Binder mutations against a Capnocytophaga zinc-ribbon protein

The target was a Zn-ribbon-containing, possibly RNA-binding protein from Capnocytophaga, or perhaps one domain of it.

Target sequence: MDGNTNTLSEVIQQIVKQNHLTYGLQKASLPELWNELMGKAIAKYTSSVELKGSTLYVHLTSPALSNELSYGKSKIIDNLNERLGEPLIQKLIFLN

Starting minibinder sequence: EEEEEEEERIRRLLEVLPIAEDMLESPGEAGSGFLFPFFLRFLRVVFEEVNIEDEEIRERAEDLIERLERAR

Here is the predicted structure of the unmutated complex.
């Protein structure tokens, strides 16, 4: 076999690169998934949605809404992960 | 003290009412239905634990409770 054969290291690097692309696409889709899941009314009070690592940061313009949604964080996480197809989100933080 | 907690609950009710009304006015919004129990629980707790003296606010809360129960 000549030197053009992929080494184990090169295959691993290709897998890592593919996973970074997949994560990036999932991360970019989260604002729309949030709006679809939570509905137009809550989207109206949502100023930003950002995934950093496994923590989803959601900026809400209403502190009272933030308080009420906090009781449902685990259900929100479960529903978002179901739509993502994997347990990408492990923590949800509401910012005001 | 208890009066400050009651005032805070009323303040949160007044902020939540228009949000809950907006949720109900967005027909065909299927994804928000799983959230109705959380809003409904909040409204019932405030309604039962706080004496809402303002008749208009009390009637809005009662209407929302009924509508959320029907929309579930």
């Amino acid at each position: 076999m000549d030197g053009n054969t992929n080494t184990l290291s090169e295959v691993i690097q290709q897998i890592v690169k593919q996973n970074h692309l997949t994560y990036g696409l999932q991360k970019a889709s989260l604002p729309e998934l949030w709006n679809e899941l939570m509905g137009k009314a809550i989207a109206k009070y949502t100023s930003s949605v950002e995934l950093k690592g496994s923590t989803l940061y959601v900026h809400l313009t209403s502190p009272a809404l933030s308080n009420e949604l906090s009781y449902g964080k685990s259900k929100i996480i479960d529903n978002l992960n179901e739509r993502l197809g994997e347990p990408l989100i492990q923590k949800l933080i509401f910012l005001n | 003290e208890e009066e400050e907690e009651e005032e805070e609950r009323i303040r949160r009710l007044l902020e939540v009412l228009p949000i809950a009304e907006d949720m109900l006015e967005s027909p065909g919004e299927a994804g928000s239905g799983f959230l109705f129990p959380f809003f409904l629980r909040f409204l019932r707790v405030v309604f039962e634990e706080v004496n809402i003296e303002d008749e208009e606010i009390r009637e809005r809360a009662e209407d929302l409770i009924e509508r959320l129960e029907r929309a579930r």

The structures and effects described here were predictions from a structural model, plausible but never verified by measurement.

The first mutant changed the binder's arginine 12 to alanine, glutamate 29 to aspartate and glutamate 55 to proline. Arg12, in helix 1, had grazed target Ala64 and Asn67, while loop residue Glu29 and Glu55 in helix 3 had no lasting contacts. All told, the mutant was predicted to bind more strongly, and it became the running best. Ala12 only brushed Ala64, and the other two still stood clear, but binder Arg41 gained a salt bridge to target Glu68. That may have helped, though no single mutation could be credited.

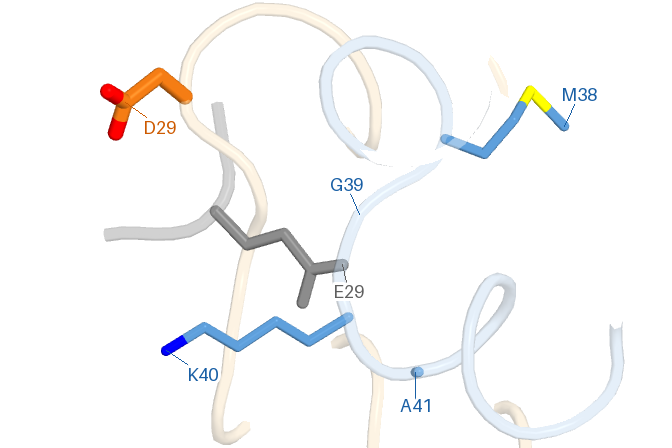
Glutamate 29 to aspartate, with the old side chain gray, the new one orange and target Met38, Gly39, Lys40 and Ala41 blue. Dashes in these pictures mark polar contacts in a single prediction; the text goes by what most predictions agree on, which may be fewer bonds.

Binder methionine 23, which lay in helix 1 against target Ala41 and Ile42, was changed to glutamine. Predicted affinity decreased relative to the running best. Gln23 kept Ala41 and hydrogen-bonded to the backbone of target Met38, but left Ile42. Elsewhere, binder Arg41 gained a hydrogen bond to target Tyr71, and binder Leu35 lost target Leu69. The polar gains apparently did not repay the lost hydrophobic packing.

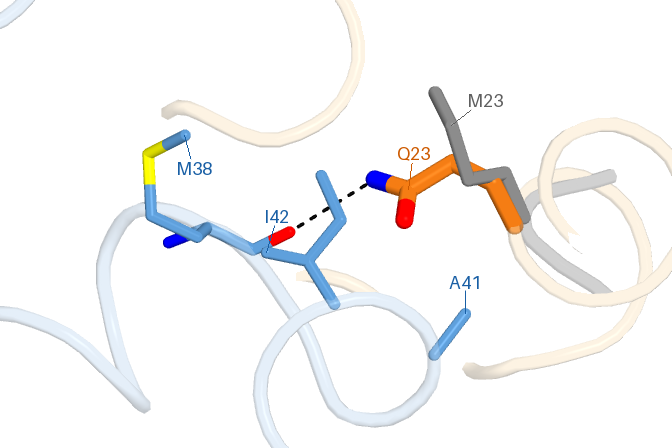
Methionine 23 to glutamine, with target Met38, Ala41 and Ile42.

The next mutation was leucine 35 to serine, in binder helix 2, where the leucine had nestled against target Met38 and Leu69. Modelled affinity fell sharply, and no reliable complex emerged. A small, polar serine probably left this hydrophobic spot unfilled.

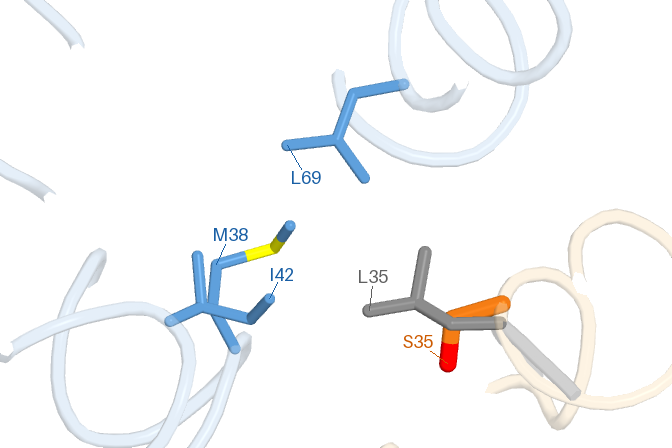
Leucine 35 to serine, laid onto the earlier design's pose, with target Met38, Ile42 and Leu69.

Binder valine 16, resting on target Ala64 from helix 1, became glutamine. This mutant was predicted to bind far more weakly. The model could not place it with confidence, perhaps because a longer, polar side chain fitted poorly against the alanine's methyl group.

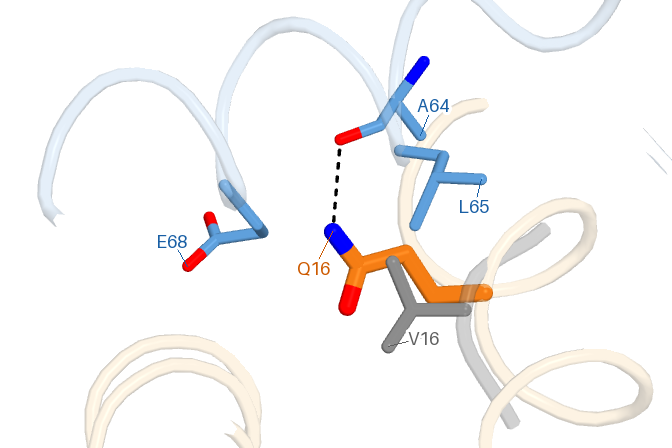
Valine 16 to glutamine, with target Ala64, Leu65 and Glu68.

Alanine 30 to tyrosine altered a position in binder helix 2 with no persistent target contact. Computed affinity decreased. The ring only skimmed target Leu37 and Arg83, adding bulk with little packing, although these contacts did not explain the loss.

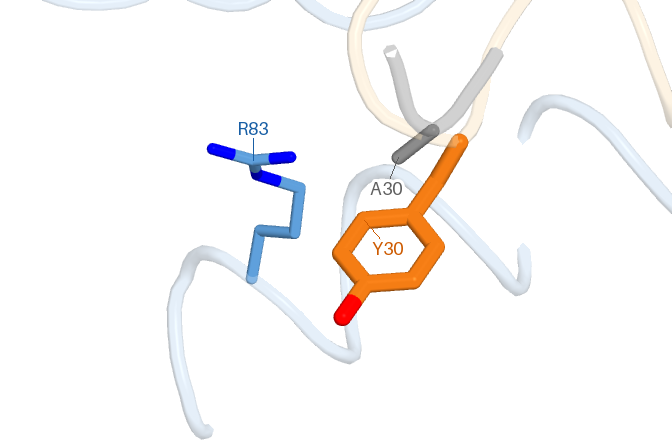
Alanine 30 to tyrosine, with target Arg83.

Binder glutamate 15, in helix 1, was changed to arginine. It had hydrogen-bonded to target Ser62 and the backbone of Ala64, and also leaned on Ala64. Predicted affinity fell steeply, leaving no trustworthy binding mode. Arginine donates hydrogen bonds, so it probably could not replace a carboxylate accepting them near the start of a target helix.

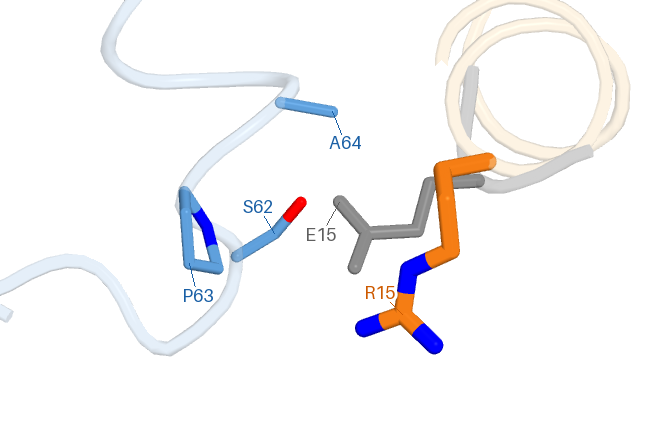
Glutamate 15 to arginine, with target Ser62, Pro63 and Ala64.

One mutant combined glutamate 15 to aspartate, leucine 35 to phenylalanine and phenylalanine 42 to tyrosine. The original residues had met target Ser62 and Ala64, Met38 and Leu69, and Glu68, respectively. Altogether, it was expected to bind far more weakly, and its placement was uncertain. Aspartate may have been too short or the new ring at 35 too bulky, but the effects could not be separated.

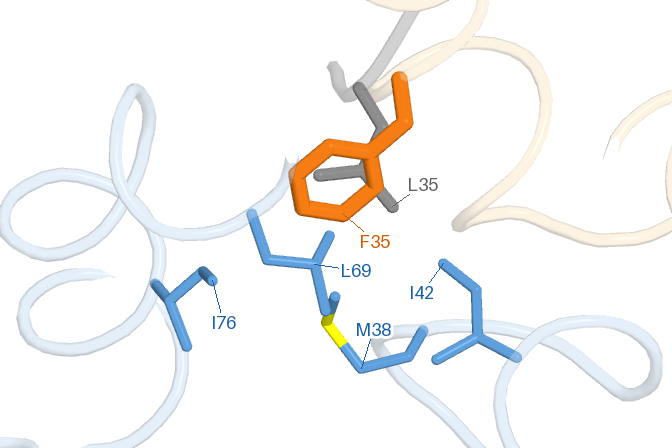
Leucine 35 to phenylalanine, with target Met38, Ile42, Leu69 and Ile76.

Binder phenylalanine 34, in helix 2, covered target Leu37, Met38, Lys75 and Ile76, and was mutated to tyrosine. Modelled affinity dropped below that of the running best. Tyr34 retained Leu37 and Lys75 but lost Met38 and Ile76, suggesting that the hydroxyl kept the ring from settling into the hydrophobic patch.

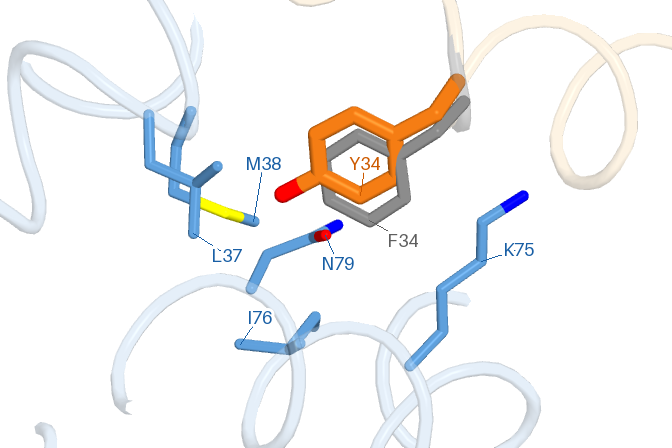
Phenylalanine 34 to tyrosine, with target Leu37, Met38, Lys75, Ile76 and Asn79.

Arginine 41 to methionine replaced the residue in binder helix 2 that formed a salt bridge with target Glu68 and lay against Tyr71. For this mutant, predicted affinity fell. Met41 held neither contact, so a long side chain without the charge seemed insufficient.

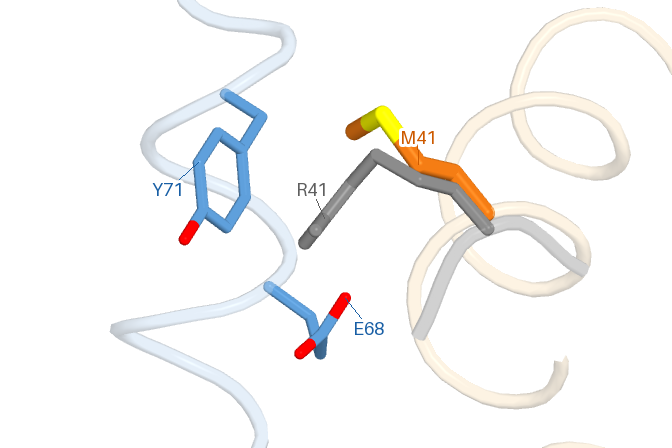
Arginine 41 to methionine, with target Glu68 and Tyr71.

Phenylalanine 42 to tyrosine was then tried alone, at the helix 2 position resting on target Glu68. Overall, the mutant was predicted to bind more weakly. Tyr42 stayed on Glu68, and binder Phe39 now reached it too, but the salt bridge from binder Arg41 disappeared. The added hydroxyl may have disturbed that pairing.

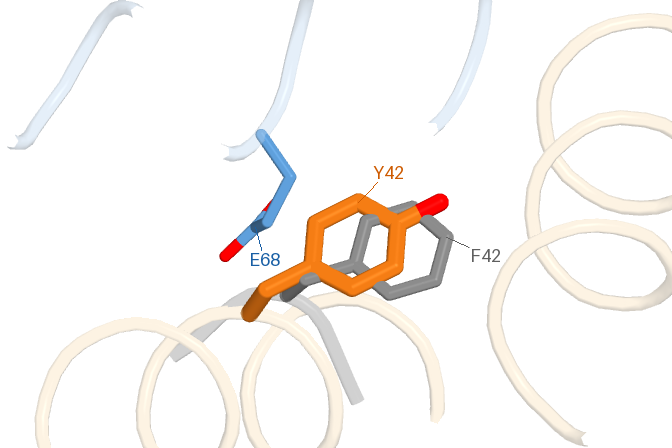
Phenylalanine 42 to tyrosine, with target Glu68.

Another mutant joined glutamate 15 to tryptophan, arginine 41 to glutamine and phenylalanine 42 to glutamate. Glu15 had engaged target Ser62 and Ala64, Arg41 had engaged Glu68 and Tyr71, and Phe42 had touched Glu68. Computed affinity decreased greatly, with no dependable complex. Removing the carboxylate at 15 and the positive charge at 41, while placing an acid beside target Glu68, could all have contributed.

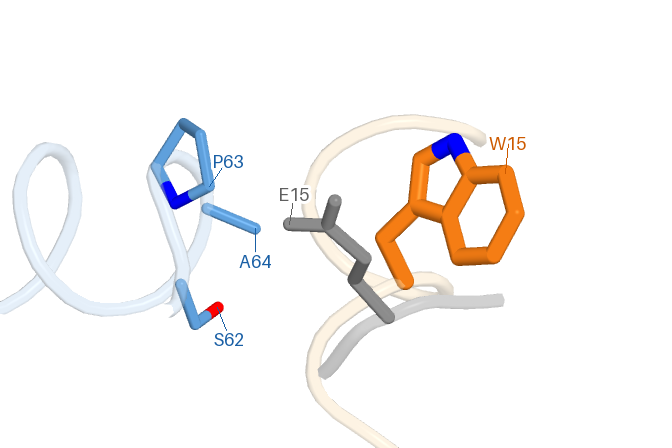
Glutamate 15 to tryptophan, with target Ser62, Pro63 and Ala64.

Glutamate 15 to alanine trimmed the binder side chain that hydrogen-bonded to target Ser62 and Ala64. Predicted affinity fell, though less than with arginine. Ala15 made only glancing contact with both residues. The hydrogen bonds evidently mattered, and a small neutral group seemed easier to accommodate than a large positive one.

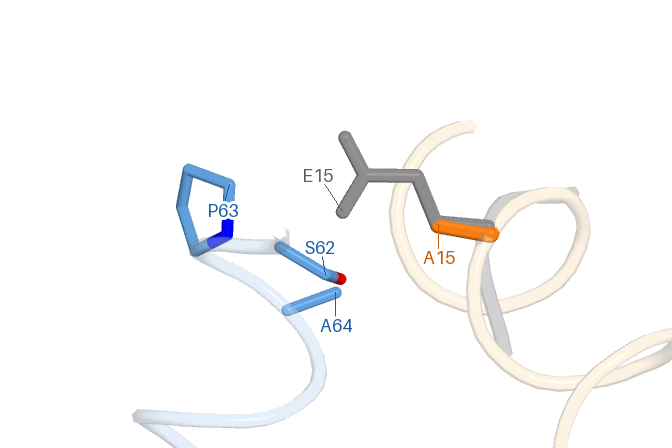
Glutamate 15 to alanine, with target Ser62, Pro63 and Ala64.

Binder phenylalanine 38, in helix 2 against target Tyr71 and Gly72, became leucine. On balance, this mutant was predicted to bind more strongly, and it became the running best. Leu38 packed against target Leu69 and Tyr71. Binder Asp29 gained a salt bridge to target Arg83, while binder Met23 slipped off target Ala41. The smaller, branched side chain may have let the helix seat more favorably.

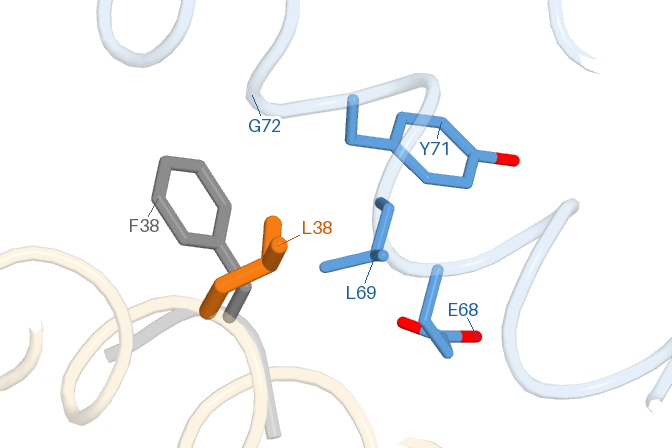
Phenylalanine 38 to leucine, with target Glu68, Leu69, Tyr71 and Gly72.

Binder leucine 35, now resting on target Met38, was changed to glutamate. Modelled affinity decreased drastically, and no convincing arrangement was found. Burying a charge here was probably costly, consistent with the serine result in pointing to a hydrophobic site.

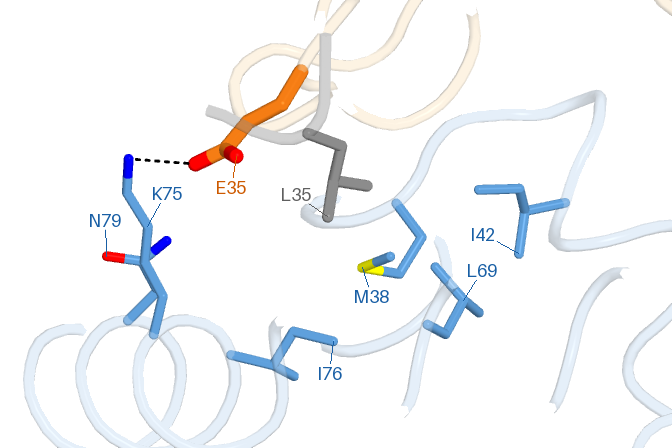
Leucine 35 to glutamate, with target Met38, Ile42, Leu69, Lys75, Ile76 and Asn79.

Phenylalanine 42 to methionine revisited the binder residue lying on target Glu68. Expected affinity fell relative to the running best. Met42 kept that contact, but binder Glu15 lost its hydrogen bond to the backbone of target Ala64. Taken with the tyrosine result, this suggested that the plain ring best preserved the surrounding polar contacts.

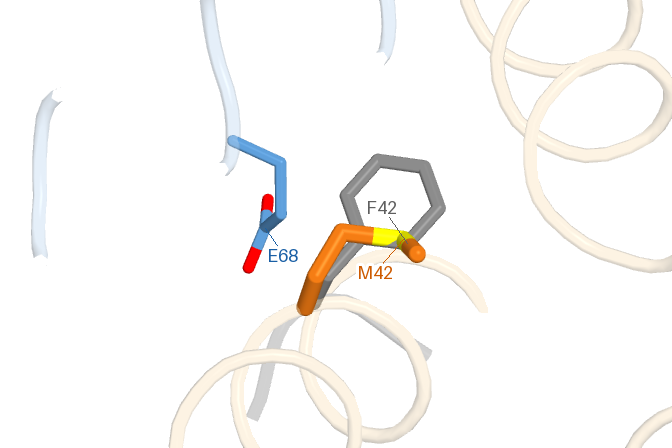
Phenylalanine 42 to methionine, with target Glu68.

The next mutant carried glutamate 15 to aspartate, serine 32 to methionine and leucine 38 to methionine. Glu15 had held target Ser62 and Ala64, Ser32 in helix 2 had grazed Leu37, and Leu38 had contacted Leu69 and Tyr71. All told, it was predicted to bind far more weakly, without a credible placement. Aspartate's shorter reach was again a suspect, but it was never tested alone.

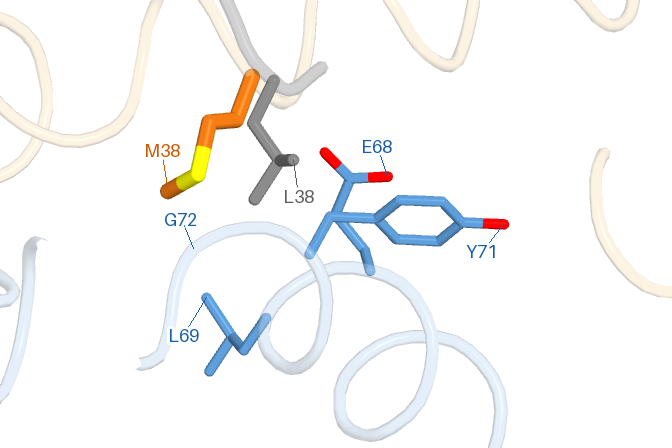
Leucine 38 to methionine, with target Glu68, Leu69, Tyr71 and Gly72.

Glutamate 1 to serine changed the binder's N-terminal residue, which had no stable contact with the target. Predicted affinity increased, and the mutation was carried into the running best. Ser1 also stayed clear of the target, so the contacts offered no explanation.

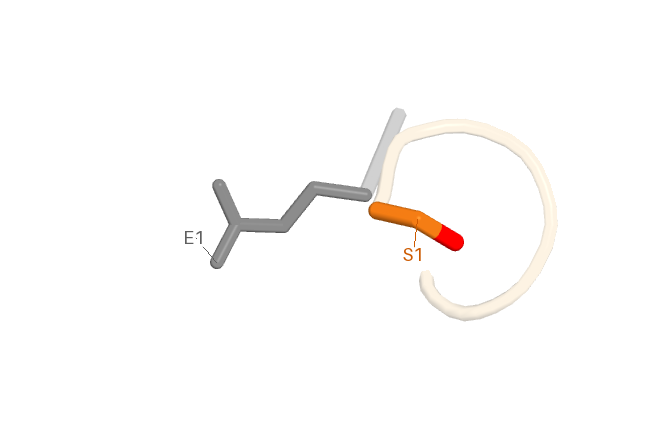
Glutamate 1 to serine, with no target residue close enough to be drawn.

Serine 26 to threonine, leucine 35 to phenylalanine and arginine 41 to lysine were made together. Loop residue Ser26 had brushed target Gly39, Lys40 and Ala41, Leu35 had sat against Met38 and Ile42, and Arg41 had engaged Glu68 and Tyr71. Computed affinity fell heavily, and the model gave no reliable complex. Crowding at 35 or altered salt-bridge geometry at 41 was plausible, but neither was isolated.

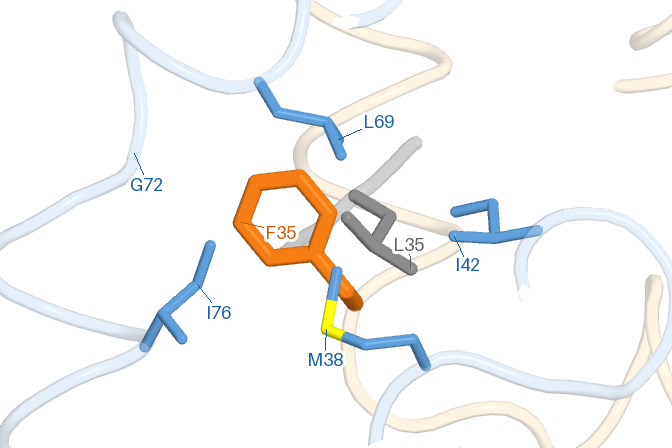
Leucine 35 to phenylalanine, with target Met38, Ile42, Leu69, Gly72 and Ile76.

The best design overall carried glutamate 1 to serine, arginine 12 to alanine, glutamate 29 to aspartate, phenylalanine 38 to leucine and glutamate 55 to proline. It was predicted to bind far more strongly than the start, with a confidently modelled interface.

Final sequence: SEEEEEEERIRALLEVLPIAEDMLESPGDAGSGFLFPLFLRFLRVVFEEVNIEDPEIRERAEDLIERLERAR

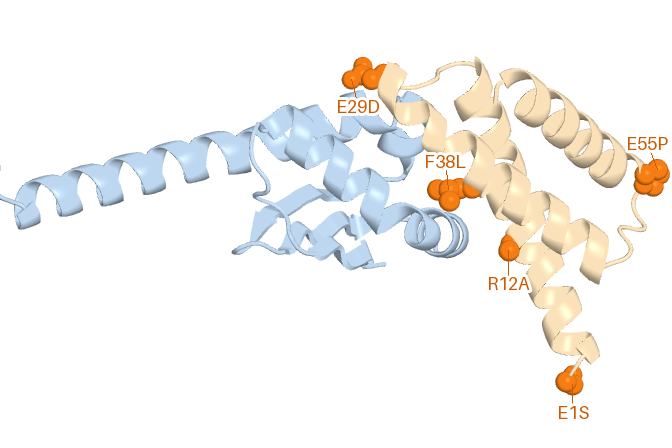
The whole final complex, with the target pale blue, the binder pale orange and side chains that differ from the start as orange spheres.

The predictions favored a hydrophobic center on the binder: leucine at 35 against target Met38 and Ile42, leucine at 38 against Leu69, Tyr71 and Gly72, phenylalanine at 34 against Lys75 and Ile76, and a compact valine at 16 on Ala64. Binder Ile19 and Phe39 covered target Leu65, with Ile19 also reaching Tyr45, but neither was varied.

Around that center, they favored glutamate at 15 to hydrogen-bond with target Ser62 and the Ala64 backbone, and arginine at 41 to pair with target Glu68, with phenylalanine at 42 alongside. Binder Asp22 and Asp29 formed salt bridges to target Lys44 and Arg83, and the Asp29 backbone hydrogen-bonded to that of target Glu36, though their individual worth was untested.

The changes most strongly disfavored were serine or glutamate at 35, glutamine at 16 and arginine at 15. Smaller predicted losses argued against tyrosine at 30, 34 or 42, methionine at 41 or 42, glutamine at 23 and alanine at 15. Aspartate at 15 and phenylalanine at 35 appeared only in combinations with much weaker predicted binding, and so remained suspect without being individually ruled out.